# Fitting a minibinder to a helix-turn-helix regulator

A glutamate at the edge of a patch of leucines and valines gives this site its character, offering hydrogen bonds beside a largely oily surface. It belongs to the target, a helix-turn-helix transcriptional regulator from Pseudomonadota, or possibly one domain of it. All structures here are predicted, and every effect on binding is a model's judgment of the interface, not a measurement.

Target: MKVFSNPDRLLLLCQLSQGERRVGELQELVGIGQPTLSQQLGVLREEGLVATRREGKQIHYRIASPQALAVLQVLYEQFCDQPKGEATC

Starting design: QSLKEKWKEFAKEVIEKLTKLFAAIMSKGAAKTLADLIKDLLEDPEPAKQFRALKKLLKIALENRDKLSDDDLKEIEEAMEKVEEIEAEVEKEQ

Predicted starting complex, target first:
């Protein structure tokens, strides 16, 4: 389970699948500090999975395409559809 | 060979197919990352969720048919039929 051995990336994708977020919002939602947060977001952006939008001095992150979002939402059902609320996504 | 092993072998083939299909629909990097996440889905011990998830993923590819070849569409239909076939076999053994 190499992809899920990095729970920070999974949490970021889960939060972004629910809506566009600023970096500060992501830090609060997932509890990831700098520089790790920027590094993980950079990897996801380089892979084309997330995209950015500038609004003034703020940068917002989102899932890059509606097709990728649809796939993540299916995966969210598998990992985050926990009746006991074990997953944060 | 057990039904569980037969399912794992078939699901691996479907994921390889989905990687190619998603690469035609989105970026290659995104497709690879999503395919890796899908592989982790198959290690979940609850087969009913796996059947449903794979069917939904194949439908996402089908909804983007304007980016796919006729051969891709045929492969999606064949994969869907096989998933349903194995699903029915698993239900009979429960």
């Amino acid at each position: 389970m190499k992809v899920f051995s990095n729970p920070d990336r999974l949490l970021l994708l889960c939060q972004l699948s629910q809506g566009e977020r600023r970096v500060g919002e992501l830090q609060e939602l997932v509890g990831i500090g700098q520089p790790t947060l920027s590094q993980q977001l950079g990897v996801l952006r380089e892979e084309g999975l997330v995209a950015t939008r500038r609004e003034g001095k703020q940068i917002h992150y989102r899932i890059a395409s509606p097709q990728a979002l649809a796939v993540l939402q299916v995966l969210y059902e598998q990992f985050c559809d926990q009746p006991k609320g074990e997953a944060t996504c | 060979q057990s039904l569980k092993e037969k399912w794992k072998e078939f699901a691996k083939e479907v994921i390889e197919k989905l990687t190619k299909l998603f690469a035609a629909i989105m970026s290659k990097g995104a497709a690879k990352t999503l395919a890796d996440l899908i592989k982790d889905l198959l290690e979940d011990p609850e087969p009913a969720k796996q059947f449903r998830a794979l069917k939904k993923l194949l439908k996402i590819a089908l909804e983007n048919r304007d980016k796919l070849s006729d051969d891709d569409l045929k492969e999606i239909e064949e994969a869907m039929e096989k998933v349903e076939e194995i699903e029915a076999e698993v239900e009979k053994e429960q």

The binder is a helical protein of 94 residues. Its S27, A30 and T33 hydrogen-bond to that glutamate, E47, while its L34 lies against target L49, A68, V71 and L72. Its third helix runs along the target from Q67 to Q78. Each mutant is made from, and compared with, the best design so far, called the working design.

## 1. K to H at position 49

The mutant is about as likely to bind, by the model, and is set aside. K49, in the binder's third helix, rests against target Q78, which the shorter histidine only grazes. That contact appears to contribute little.

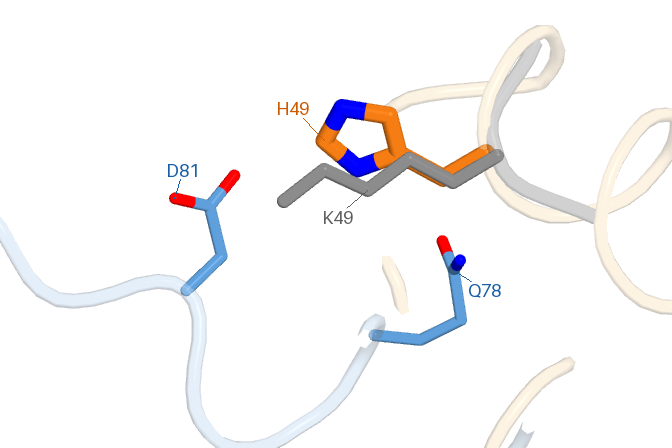
K to H at position 49 near target Q78 and D81, with the old side chain gray, the new one orange and target residues blue. Dashes in these pictures mark polar contacts in a single prediction; some don't hold up in repeat predictions, and the text doesn't count them.

## 2. I to R at position 60

Predicted binding holds level, so isoleucine stays. In the third helix, I60 covers target A70 and V71, whereas arginine covers A70 and V74. Its long hydrocarbon stem can probably stand in for a nonpolar side chain.

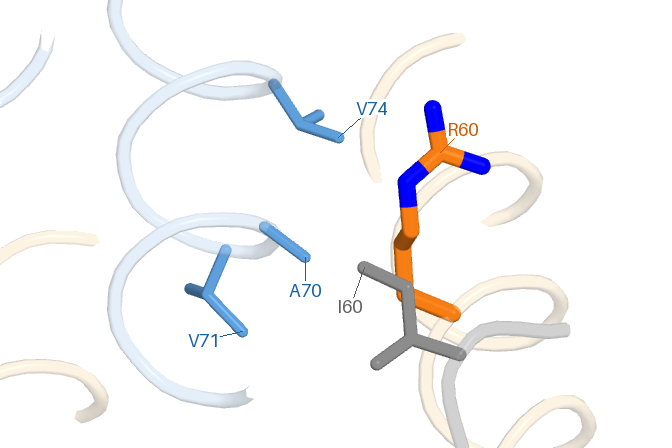
I to R at position 60, with target A70, V71 and V74.

## 3. K to I at position 56

By the model, this mutant is far less likely to bind. Third-helix K56 lies on target V74 and forms a salt bridge with target E77. Isoleucine keeps the nonpolar contact but cannot pair with a charge, and binder L57 also loses V74. The missing salt bridge is the likeliest cause, and lysine is retained.

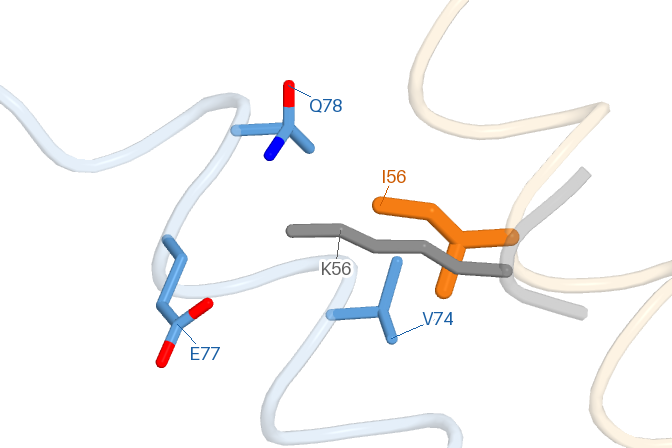
K to I at position 56, with target V74, E77 and Q78.

## 4. I to V at position 25 and D to E at position 44

The pair makes no real difference to the predicted chance of binding and is dropped. Valine in the first helix meets target Q67 as isoleucine does. In the loop at binder position 44, neither acid holds a steady contact.

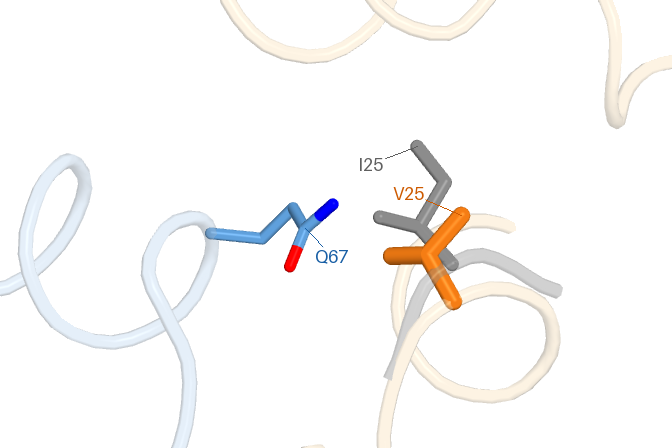
I to V at position 25, with target Q67.

## 5. D to W at position 36 and K to H at position 49

The model finds this mutant about as likely to bind, and neither mutation is kept. Second-helix D36 has no lasting contact, and even a bulky tryptophan only brushes target N6. Histidine again loosens the contact with target Q78.

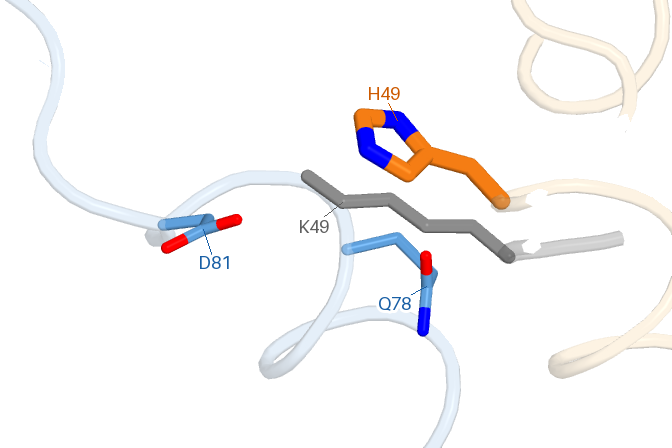
K to H at position 49, with target Q78 and D81.

## 6. D to Y at position 40

Binding becomes more likely, by the model, and this mutant becomes the working design. D40, in the second helix, has no steady partner, while the tyrosine ring lies on target N6 and P7. Binder L37 also gains target N6 and L10, and binder R52 meets target Q78. In this setting, the ring may help seat the helix against the target's N-terminal region.

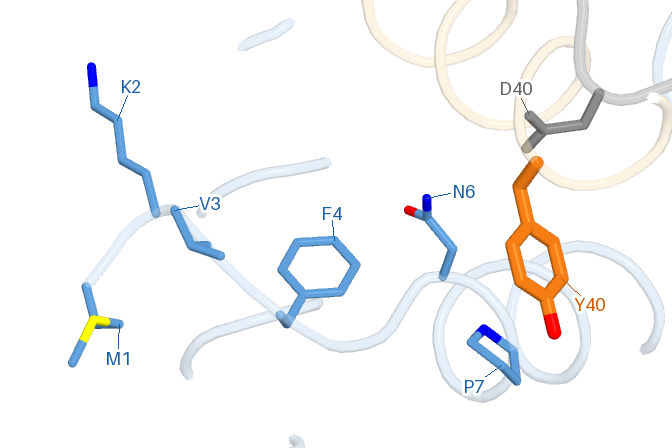
D to Y at position 40, with the target's N-terminal residues, including F4, N6 and P7.

## 7. L to F at position 37

The model rates the mutant less likely to bind, so leucine remains. Second-helix L37 touches target N6 and L10, and phenylalanine reaches F4, L10, L72 and L75. However, binder Y40 loses target N6 and P7, and binder L41 loses L10. The ring seems to gain its contacts at its neighbours' expense.

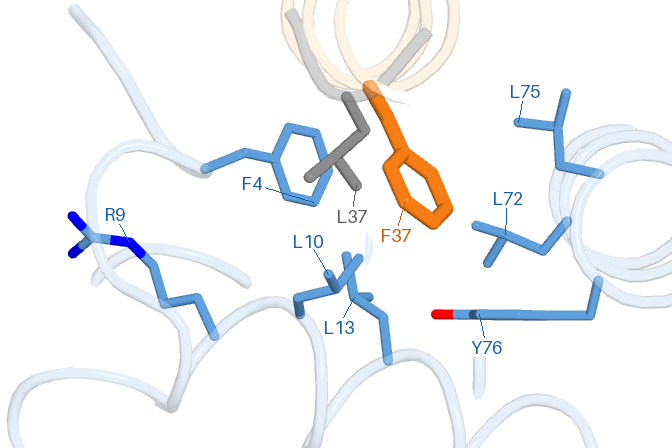
L to F at position 37, with target F4, L10, L72 and L75.

## 8. I to Y at position 60

This mutant is less likely to bind, by the model, and is discarded. Tyrosine covers target A70 and V71 just as isoleucine does, but binder N64 loses its hydrogen bond to target Q67 and binder R52 leaves Q78. Since flexible arginine is tolerated here, the rigid ring is a more plausible obstacle than size alone.

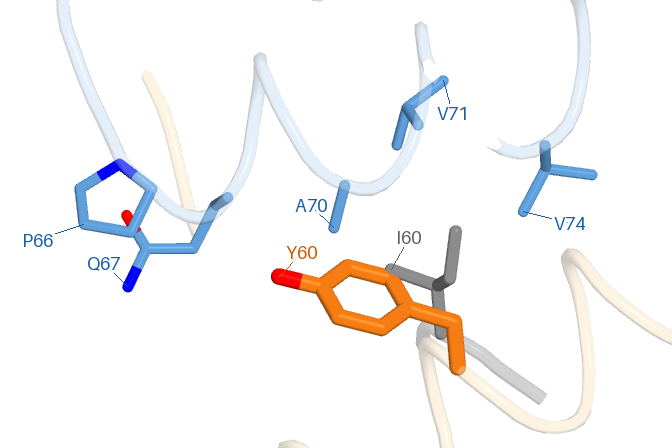
I to Y at position 60, with target Q67, A70 and V71.

## 9. F to M at position 22

The predicted likelihood of binding hardly moves, and F22 stays. Both side chains reach target V71 from the first helix, which suggests that this contact needs no aromatic ring. Binder L37 shifts toward target F4 and L75, and Y40 leaves N6 and P7, at no evident net cost.

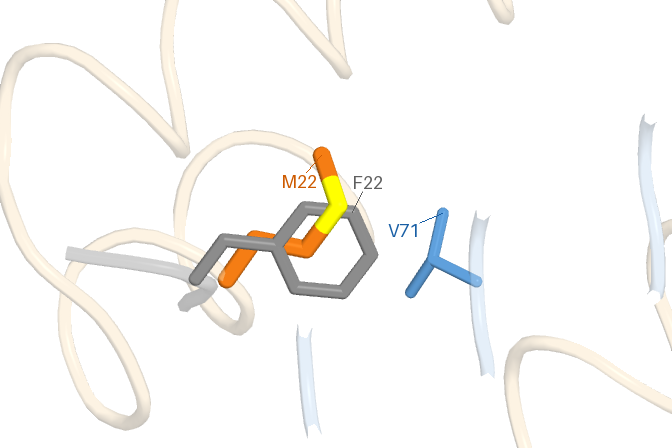
F to M at position 22, with target V71.

## 10. K to R at position 49

The mutant is no more or less likely to bind, by the model, and is passed over. Lysine now only skims target Q78 and Q82, whereas arginine rests on Q78 and hydrogen-bonds to its backbone. Binder R52 loses its own bond to Q78, among other shifts, so gains and losses may cancel.

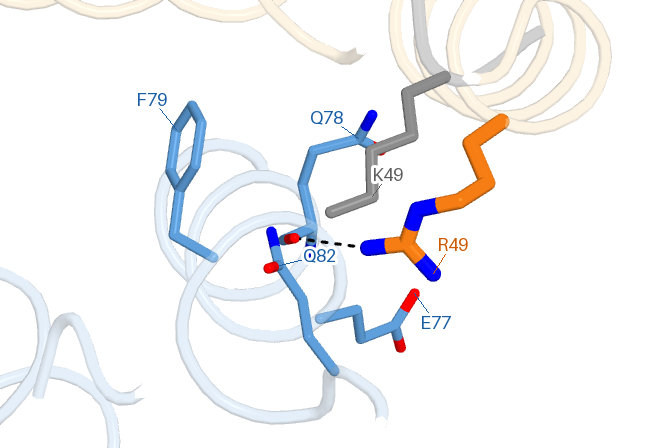
K to R at position 49, with target Q78, F79 and Q82.

## 11. T to Y at position 33

The modelled chance of binding falls, and the mutation is rejected. Second-helix T33 hydrogen-bonds to target E47 and touches target L49. Tyrosine gives up that bond and spreads over target V3, F4, R9, L13, L44 and L49, while binder L37 and Y40 both lose N6. A ring this large may force a poorer fit despite its wider reach.

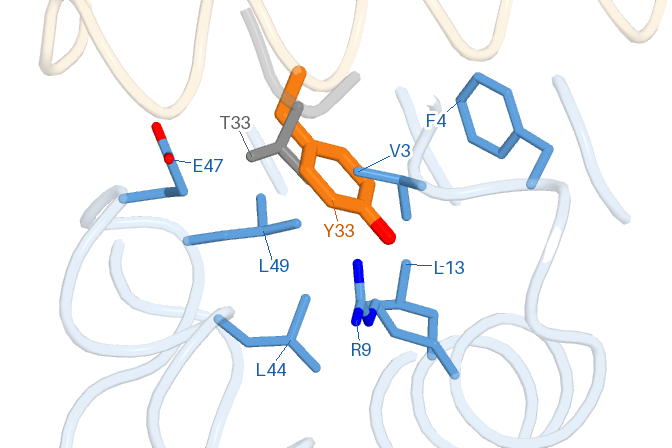
T to Y at position 33, with target F4, R9, L13, L44, E47 and L49.

## 12. I to T at position 38

By the model, binding is about as likely as before, so I38 is retained. Threonine shares isoleucine's branched shape and still meets target L75 from the second helix, although binder L37 trades N6 and L10 for F4 and L75. A small, partly polar residue appears acceptable here.

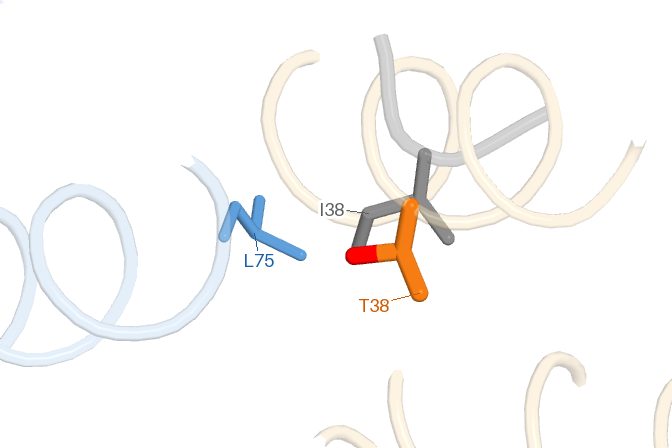
I to T at position 38, with target L75.

## 13. I to R at position 38

This mutant is far less likely to bind, by the model, and is abandoned. Isoleucine sits against target L75, but with arginine the model cannot place the binder reliably, so there are no new contacts to read. A long, charged side chain presumably fits badly against this nonpolar surface.

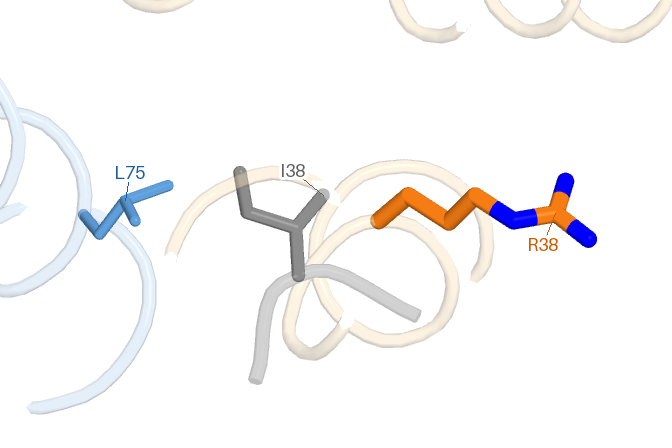
I to R at position 38, with target L75.

## 14. K to E at position 49

The model sees little change in the likelihood of binding, and lysine stays. Glutamate, like lysine, just grazes target Q78, though binder R52 loses its hold on that residue. With histidine, arginine and glutamate all tolerated, charge seems unimportant at this position.

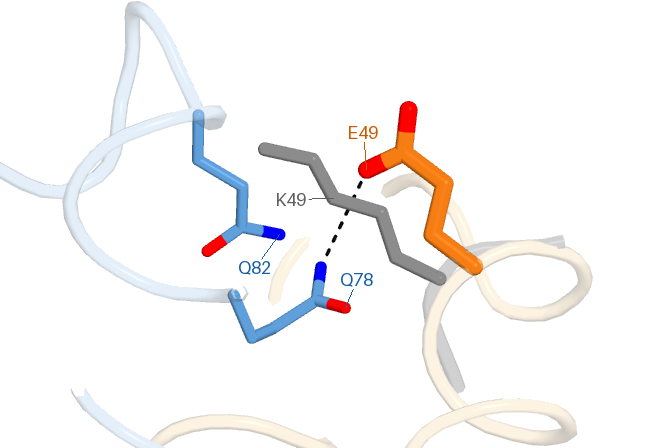
K to E at position 49, with target Q78 and Q82.

## 15. T to I at position 33 and D to R at position 44

Together these make binding more likely, by the model, and both enter the working design. Isoleucine gives up threonine's hydrogen bond but nestles against target L44, E47 and L49, a plausible match for a compact hydrocarbon. Binder R44 lightly touches target L10, F79, T88 and C89, where aspartate has no steady contact, and binder Q50 gains F79. Neither mutation is tested alone, so the credit cannot be divided.

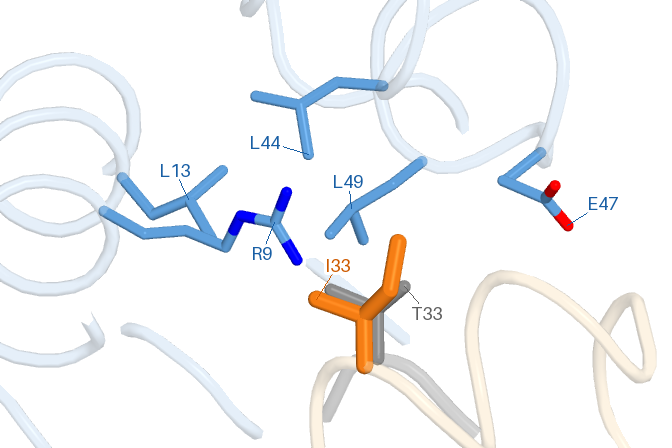
T to I at position 33, with target L44, E47 and L49.

## 16. Y to D at position 40

The mutant is more likely to bind, by the model, and takes over as the working design. Tyrosine lies on target N6, P7 and L10, whereas aspartate sits against N6 and hydrogen-bonds to it. Binder K49 also gains target F79. This reverses the mutation of mutant 6, but aspartate now has a partner it lacked at the start. The preferred residue here seems to depend on its surroundings, which now include binder I33 and R44.

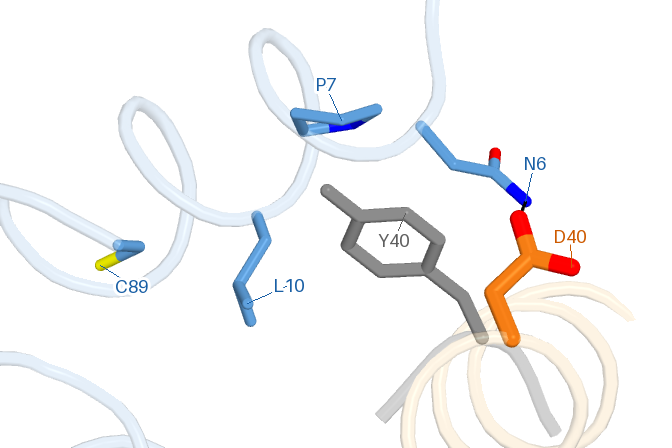
Y to D at position 40, with target N6, P7 and L10.

## 17. R to F at position 44

The model judges binding less likely, and arginine is kept. Binder R44 only brushes target F79 and C89, while phenylalanine settles on F79. Binder K49, Q50 and A53 all lose F79, so the new ring may displace more useful packing than it supplies.

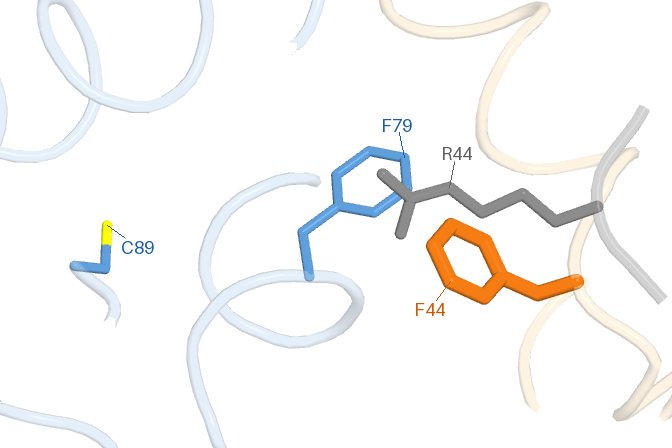
R to F at position 44, with target F79 and C89.

## 18. D to E at position 40 and A to P at position 53

This mutant is less likely to bind, by the model, and neither mutation is adopted. The longer glutamate trades aspartate's bond to target N6 for bonds to F4 and S5. Proline keeps alanine's contact with target Q78 but loses F79, and it may distort the third helix. Binder I33 also loses target L44, and L37 loses N6 and R9. Either mutation, or both, could be responsible.

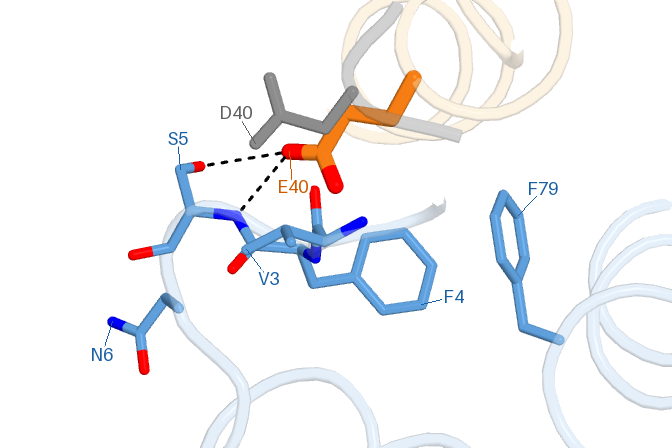
D to E at position 40, with target F4, S5 and N6.

## 19. M to L at position 26

The predicted chance of binding drops sharply, so methionine stays. From the loop after the first helix, both residues touch target Q67 and A68, and their own contacts do not explain the drop. Elsewhere, binder L34 loses target A68, L37 loses R9 and K49 loses F79. Branched leucine may shift the binder where slender methionine fits easily.

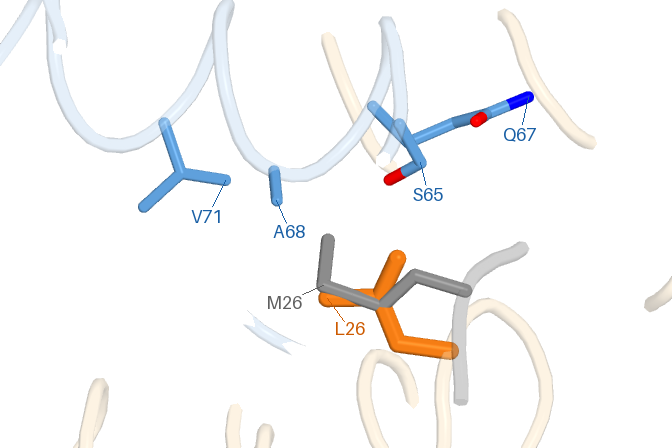
M to L at position 26, with target Q67 and A68.

## The resulting design

The best design is mutant 16, which has a confidently predicted interface and is far more likely to bind than the starting design, by the model. It differs from the start only by T to I at position 33 and D to R at position 44.

Final design: QSLKEKWKEFAKEVIEKLTKLFAAIMSKGAAKILADLIKDLLERPEPAKQFRALKKLLKIALENRDKLSDDDLKEIEEAMEKVEEIEAEVEKEQ

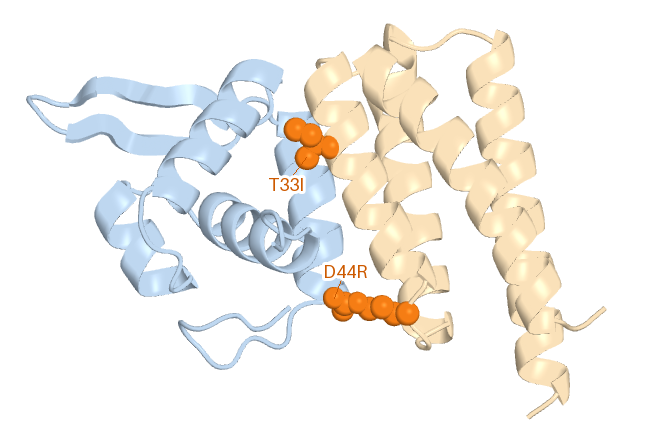
The whole final complex, with the target pale blue, the binder pale orange and the side chains that differ from the start as orange spheres.

## What the target asks of a binder

The predictions favor a nonpolar core, with binder F22, L34, L37, I38, L41, L57 and I60 covering target L10, L49, V71, L72, V74 and L75. They favor methionine at binder position 26, against target Q67 and A68, and a lysine at 56 that pairs with target E77. Isoleucine at 33 and arginine at 44 are favored together, and in their company aspartate at 40 bonds to target N6. Hydrogen bonds from binder S27 and A30 to target E47, from R52 to Q78 and from N64 to Q67 complete the modelled interface.

Binder position 49 accepts either charge, and methionine at 22, threonine at 38 and arginine at 60 are each tolerated. The predictions disfavor arginine at 38, isoleucine at 56, leucine at 26, and glutamate at 40 combined with proline at 53. They also disfavor the aromatic rings tried at 33, 37, 44 and 60, each of which costs contacts elsewhere in the interface.